Scientist: The target is a bacterial amino-acid acetyltransferase, with this sequence: MTLTIRAARPGDLVAIQALLSSAGLPLQGVTEHLPHFHVAEQAGALLAVAGLEVYATGGLLRSVAVAEKVKGLGVGSNLVRRVLAQADEDRLPALYLLTTTAADYFPRFGFVRIDRGMLPPELNSSEELRGACPASAIVMRRSSSESVGGS

The starting minibinder is: SNEEMDRRLQRLLKELKVEPEIAAQILTILRTAIVVFPEKTSRRLLDRFIEFVKNNGGLTSKELLAGKRRIALEVIAQAKIDKEREERRQRQ

Predicted structure:
């Protein structure tokens, strides 16, 4: 199965919105942060997406979705690793995420659970944090000083 | 079938002489919908686009893309509503 992982383009927006809607994920903030999104594409279809909101104090990993027909093939992991590599190249000090269902998935990339009060205040400007994510969501953090899968 | 829908859209875009980059974007919307939604949702997306083309002569490539985007968002929103109605019916 041949997939292309690439940065999102403006022309991808509606296809990204279709993929996120199919996964029950929020659409708020996608347009504003699209330049920091990545997609996996095959045969002209978007099969996976992962997004980043970039702030001075860190990044918010969001909108991670993989089409059902390609789950279990490593597509999501490869895409997340690509986003993490870009964040490290951009020298973001840490990445954060909120999840209700995937807390057991993200530790493989170096994310650990933290208390919500440990989120940098700057990330509170995120539309995802202000209303799109439930209060019960688990907050996780990855420090840029730690290798993901490297040692 | 999904292959039939894809071939039909490709033929339509060729007949309309849509600019290749824009045609690719229109196709990506349908192809992604085929992957992530039931066939009837993707069929509705295609059928509404064909109806839009029939009802609006002389559209530029950019106007066709804008129409496809608007139709896709409407179809996706309706699919969510229909799913919620079905879930309520299953609860009795």
């Amino acid at each position: 199965m041949t997939l292309t992982i690439r940065a999102a383009r403006p022309g991808d927006l509606v296809a990204i919105q279709a993929l996120l809607s199919s996964a029950g994920l929020p659409l708020q903030g996608v347009t504003e942060h699209l330049p920091h999104f990545h997609v996996a594409e095959q045969a002209g279809a978007l099969l996976a997406v992962a997004g980043l909101e970039v702030y001075a104090t860190g990044g918010l990993l969001r909108s991670v979705a993989v089409a059902e027909k390609v789950k279990g093939l490593g597509v999501g992991s490869n895409l997340v690793r690509r986003v993490l590599a870009q964040a490290d190249e951009d020298r973001l000090p840490a990445l954060y995420l909120l999840t209700t269902t995937a807390a057991d998935y993200f530790p493989r990339f170096g994310f650990v659970r933290i208390d919500r009060g440990m989120l940098p205040p700057e990330l509170n400007s995120s539309e995802e944090l202000r209303g799109a994510c439930p209060a019960s969501a688990i907050v996780m953090r990855r420090s840029s000083s730690e290798s993901v899968g490297g040692s | 079938s999904n292959e039939e829908m894809d071939r039909r859209l490709q033929r339509l875009l060729k007949e309309l002489k849509v600019e290749p980059e824009i045609a690719a974007q229109i196709l990506t919307i349908l192809r992604t919908a085929i992957v992530v939604f039931p066939e009837k949702t993707s069929r509705r997306l295609l059928d509404r686009f064909i109806e839009f083309v029939k009802n609006n002569g002389g559209l530029t490539s950019k106007e066709l893309l804008a129409g496809k985007r608007r139709i896709a968002l409407e179809v996706i929103a309706q699919a969510k509503i229909d799913k919620e109605r079905e879930e309520r019916r299953q609860r009795q």

Colleague: All the structures and outcomes here are model predictions, and none has been checked by experiment.

Scientist: The first round is Ile76Gly, in the binder's helix 4. What does the isoleucine touch?

Colleague: It rests against the target's Ala18, and the change is predicted to be very damaging. Gly76 only grazes the target's Ser21, and the binder's Thr28 loses its hydrogen bond to the backbone of target Gly44. Removing the side chain probably costs a hydrophobic support.

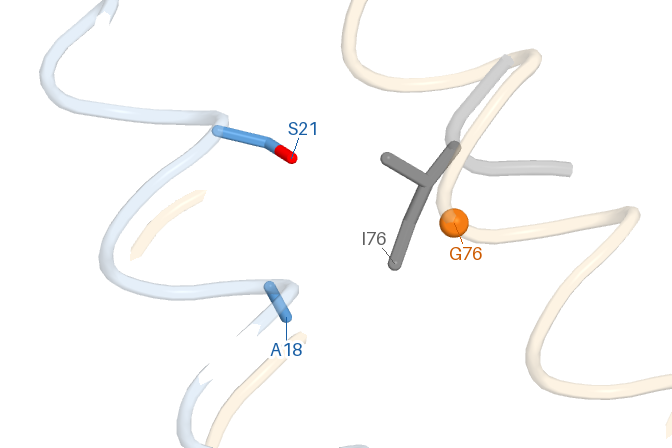
Ile76Gly near target Ala18 and Ser21, with the old side chain gray, the new residue orange and the target's residues blue. Each close-up shows one of several predicted models, with close polar atoms joined by dashes; the discussion ignores those that don't recur across predictions.

Scientist: And Ile76Thr, replacing that same contact with Ala18?

Colleague: It ranks far worse than the starting design, still the running best. Thr76 just brushes the target's Ser21 and Leu27. Threonine branches like isoleucine but is shorter and polar, so it likely cannot cover Ala18.

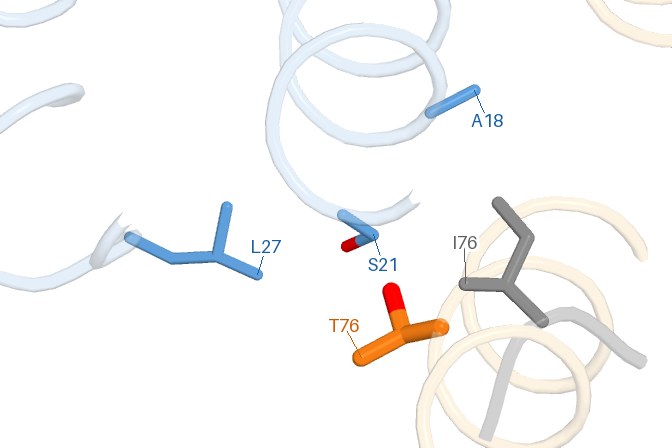
Ile76Thr with target Ala18, Ser21 and Leu27.

Scientist: What about Ala33Ile, in the binder's helix 2?

Colleague: The alanine has no lasting contact with the target. The change is predicted to strengthen binding, and this design becomes the running best. Ile33 makes only light contact with target Ala18, so the gain may come from filling space at the interface or firming up the binder itself.

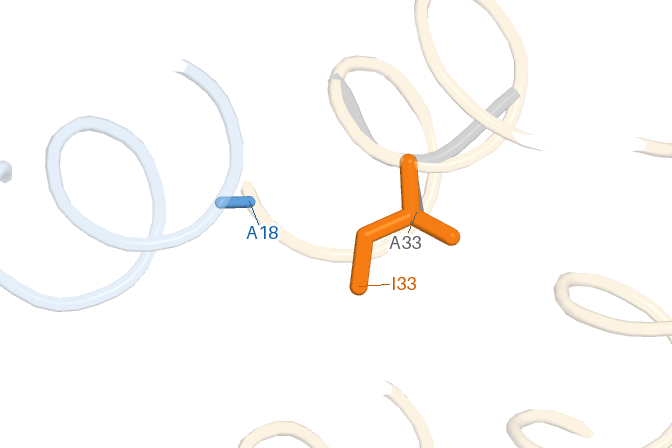
Ala33Ile beside target Ala18.

Scientist: With Ile33 carried forward, what does Glu74Gln do?

Colleague: Glu74, in helix 4, does not consistently reach the target. The variant ranks about level with the running best and is not kept. Glutamine makes no regular contact either, which suggests this charge matters little to the interface.

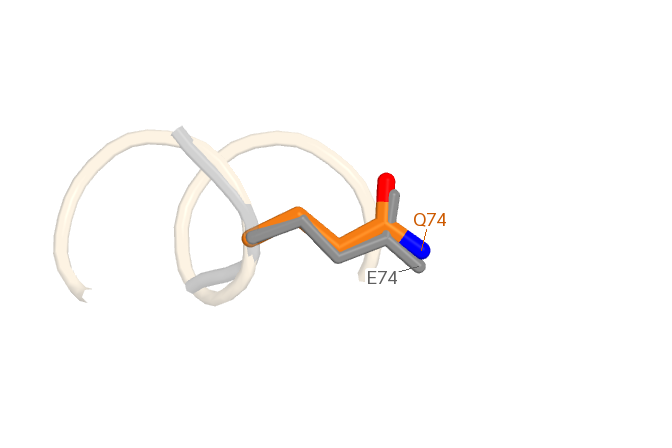
Glu74Gln, with no target residue near enough to draw.

Scientist: Next is Ile76Ala, again at the residue lying on target Ala18.

Colleague: That is predicted to bind much more weakly. Ala76 scarcely reaches target Leu27, and the binder shifts. Its Ala72 and Val75 now meet the target's Val14 and Ala18, respectively, but it loses the Thr28 hydrogen bond, Arg69 against target Val14 and Leu73 against target Gln17. Glycine, threonine and alanine all fall short, so isoleucine's nonpolar bulk seems to be what counts.

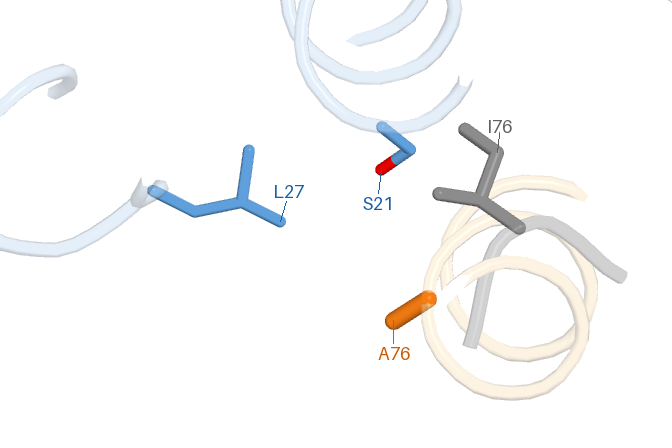
Ile76Ala with target Ser21 and Leu27, the old binder laid onto the new pose.

Scientist: How does Ile33Lys fare, given the isoleucine's light touch on target Ala18?

Colleague: It ranks far below the running best, and no reliable bound arrangement emerges. There are therefore no new contacts to interpret, but a charge may be costly in a spot that suits a hydrophobic side chain.

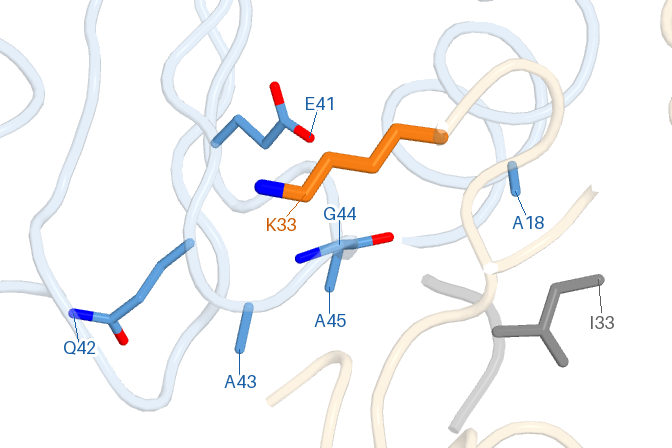
Ile33Lys laid onto the earlier design's pose, with target Ala18 and Glu41 through Ala45.

Scientist: What happens with Ala72Tyr, in helix 4?

Colleague: The alanine only skims target Val14. Tyrosine is predicted to be very harmful. It lies against the target's Val14 and Ala18, while the binder's Leu73 comes away from target Gln17. The ring may wedge helix 4 out of position.

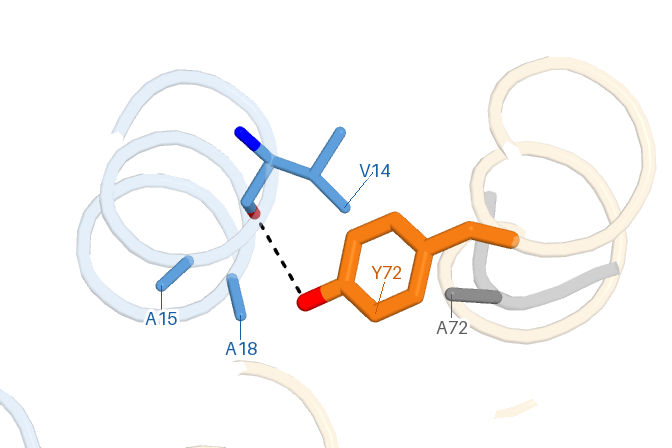
Ala72Tyr with target Val14, Ala15 and Ala18.

Scientist: And Ala72Leu, for that same alanine beside Val14?

Colleague: This also ranks far worse. Leu72 meets the target's Val14 and Gln17, and the binder's Ile29 gains target Ala15. However, the Thr28 hydrogen bond disappears, Thr32 leaves target Ala15, and Phe37 leaves target Ala18. Both larger residues add contacts locally and cost others elsewhere, so there is probably room for only a small one.

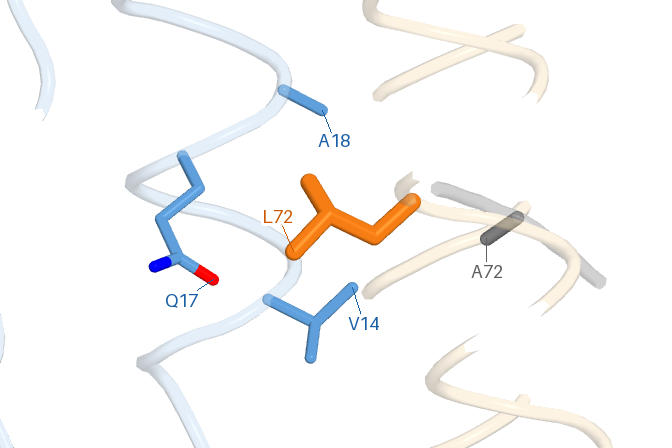
Ala72Leu with target Val14, Gln17 and Ala18.

Scientist: Back in helix 2, what does Val36Gln do?

Colleague: Val36 sits against target Ser22, and the change is predicted to weaken binding greatly. Gln36 reaches the target's Leu19, Ser22 and Ala67 and hydrogen-bonds to Ser22, while the binder's Leu73 loses target Gln17. That bond may not repay the cost of fitting a longer, polar side chain among mostly nonpolar neighbors.

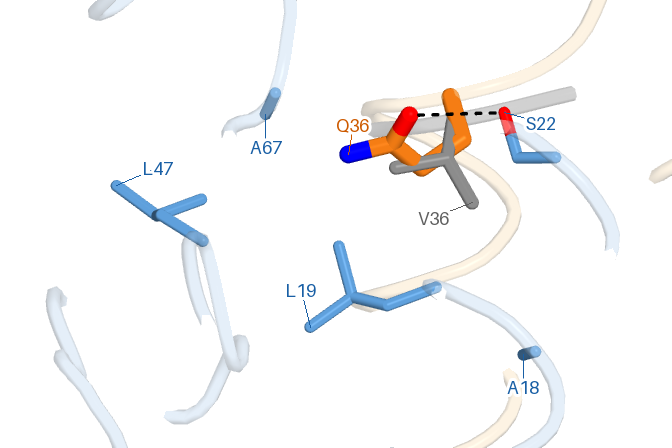
Val36Gln with target Ala18, Leu19, Ser22, Leu47 and Ala67.

Scientist: How about Val36Leu, at the same contact with Ser22?

Colleague: It ranks worse than the running best, though the drop is smaller than with glutamine. Leu36 touches the target's Ala18, Leu19, Ser22 and Ala67, but the binder's Phe37 loses Ala18. Staying nonpolar seems to limit the harm, while the extra length probably crowds its neighbor.

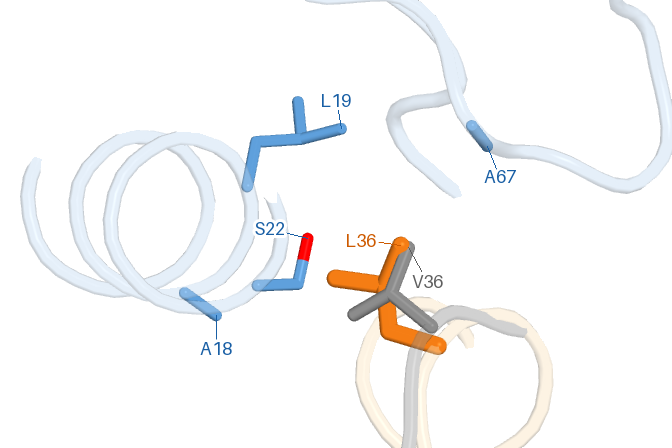
Val36Leu with target Ala18, Leu19, Ser22 and Ala67.

Scientist: The next round is Thr32Asp. What is the threonine doing?

Colleague: From helix 2, it nestles against the target's Ala15 and Leu46 and hydrogen-bonds to the Leu46 backbone. Aspartate is predicted to be highly damaging, leaving the binder without a dependable placement. It lacks threonine's methyl and hydroxyl groups, and would presumably bury a charge among nonpolar residues.

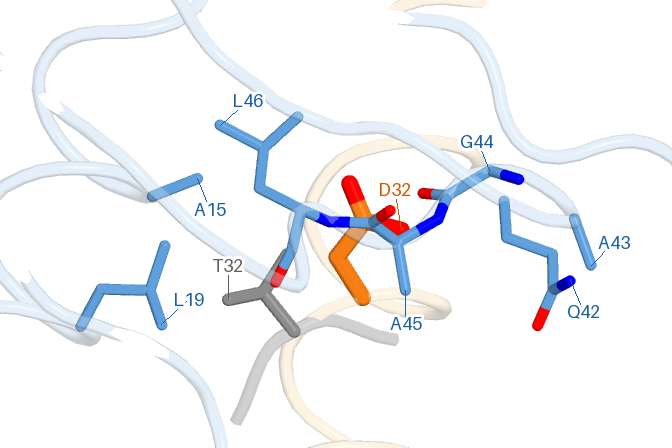
Thr32Asp laid onto the earlier design's pose, with target Ala15, Leu19 and Gln42 through Leu46.

Scientist: What about Ile81Lys, in helix 4?

Colleague: Ile81 makes no persistent contact with the target. The change is predicted to be harmless but brings no clear gain, so the running best stands. Lys81 stays off the target too, which likely explains why a charge is accepted here.

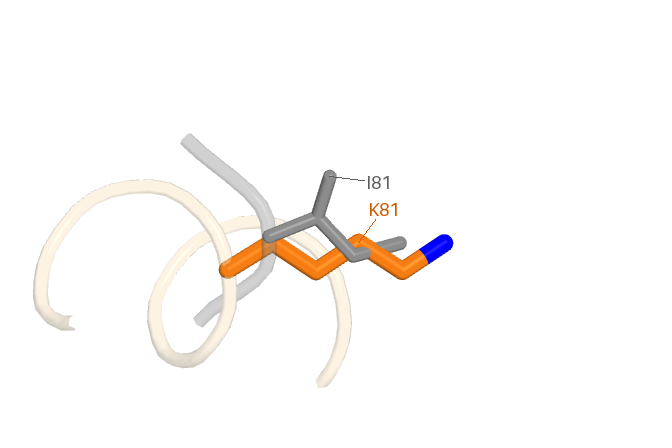
Ile81Lys, with no target residue within drawing range.

Scientist: And Val35Phe, in helix 2?

Colleague: The valine leans on the target's Leu47 and Lys69. With phenylalanine, the design is predicted to bind more weakly. The ring keeps both partners and adds target Ala45, so the contacts alone don't explain the decline. It may simply fit less comfortably than compact valine.

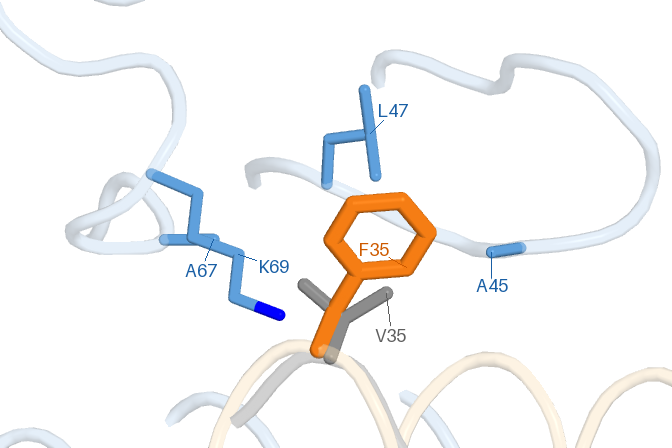
Val35Phe with target Ala45, Leu47, Ala67 and Lys69.

Scientist: What does Arg31Trp do, one turn back along that helix?

Colleague: Arg31 lies across the target's Gly44 and Ala45. The variant ranks much worse, although Trp31 touches the same residues. The cause is not evident from the contacts; arginine's flexibility or charge may suit this loop and strand better than a rigid ring does.

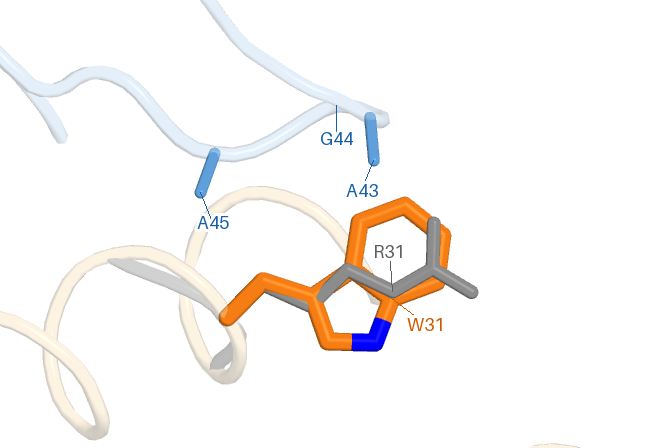
Arg31Trp with target Ala43, Gly44 and Ala45.

Scientist: How does Ile29Tyr come out?

Colleague: Ile29, also in helix 2, presses against target Val14. Tyrosine is predicted to weaken binding sharply. It still meets Val14, but the binder's Thr28 loses its hydrogen bond to target Gly44. The larger ring plausibly nudges the helix away from its seat.

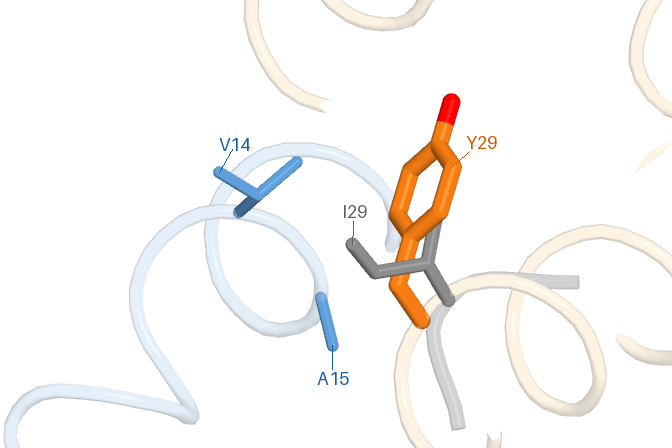
Ile29Tyr with target Val14 and Ala15.

Scientist: Then Thr32Arg, at the threonine that touches target Ala15 and Leu46 and bonds to the Leu46 backbone?

Colleague: It falls far down the ranking, with no trustworthy model of the complex. Both charges now do badly here, which suggests that the site needs something small and neutral that can make the backbone hydrogen bond.

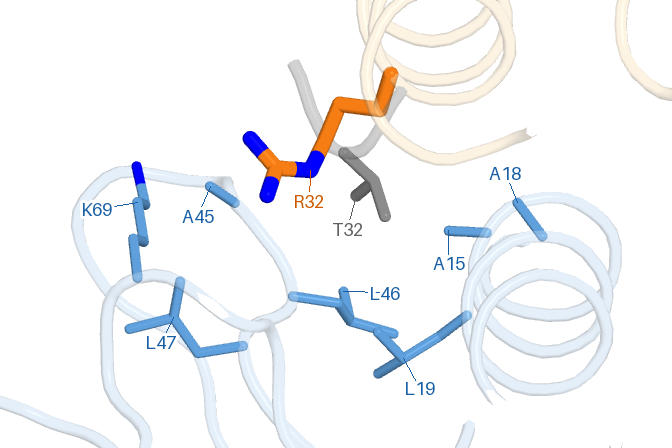
Thr32Arg with target Ala15, Ala18, Leu19, Ala45, Leu46, Leu47 and Lys69.

Scientist: What about Gln25Glu, in helix 2?

Colleague: Gln25 rests on target Gly11. The change is predicted to be advantageous, and it joins Ile33 in the running best. Glu25 touches the same glycine, so the contacts leave the gain unexplained. The two side chains are nearly alike in shape, which makes the negative charge a plausible cause.

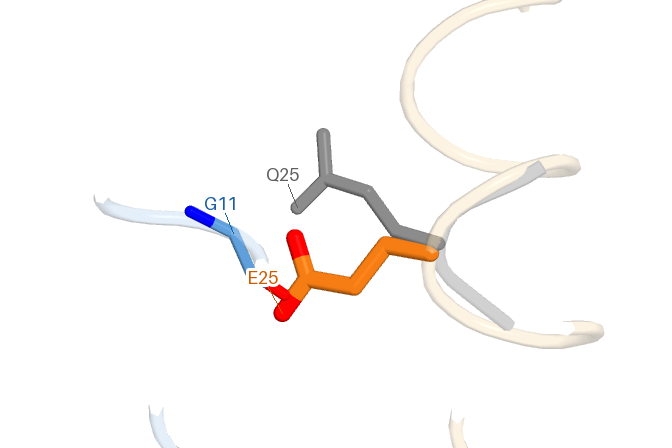
Gln25Glu beside target Gly11.

Scientist: Which design is best overall?

Colleague: The one with Gln25Glu + Ala33Ile, which ranks far better than the start and has a confidently predicted interface. Its sequence is: SNEEMDRRLQRLLKELKVEPEIAAEILTILRTIIVVFPEKTSRRLLDRFIEFVKNNGGLTSKELLAGKRRIALEVIAQAKIDKEREERRQRQ

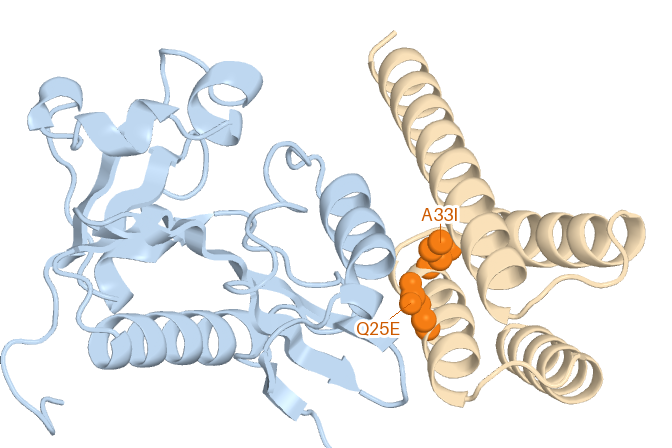
The whole final complex, with the target pale blue, the binder pale orange and the side chains that differ from the start as orange spheres.

Scientist: So what does this target want from a binder?

Colleague: The predictions favor a close, largely nonpolar fit against the target's helix from Gly11 to Ser22 and the loop and strand from Gly44 to Leu47. On the binder's helix 2, Thr28 and Thr32 hydrogen-bond to the backbones of target Gly44 and Leu46, respectively. Around them, the preferred residues are isoleucine at 29 and 33, compact valine at 35 and 36, arginine at 31 and glutamate at 25. In the following loop, Phe37 covers the target's Ala18, Ser21 and Ser22.

On helix 4, position 76 favors isoleucine's bulk against target Ala18, while 72 does best staying small. The binder's Arg69 meets target Val14, Leu73 meets target Gln17, and Lys83 hydrogen-bonds to the backbone of target Ser22, though these three, like Thr28 and Phe37, are never varied. Binder positions 74 and 81, off the interface, accept the changes tried.

The predictions argue against charges at binder positions 32 and 33, smaller residues at 76, longer ones at 36 and 72, and aromatic rings at 29, 31 and 35. Here a side chain that touches more of the target often ranks worse, so a new contact has to be weighed against the ones it may disturb.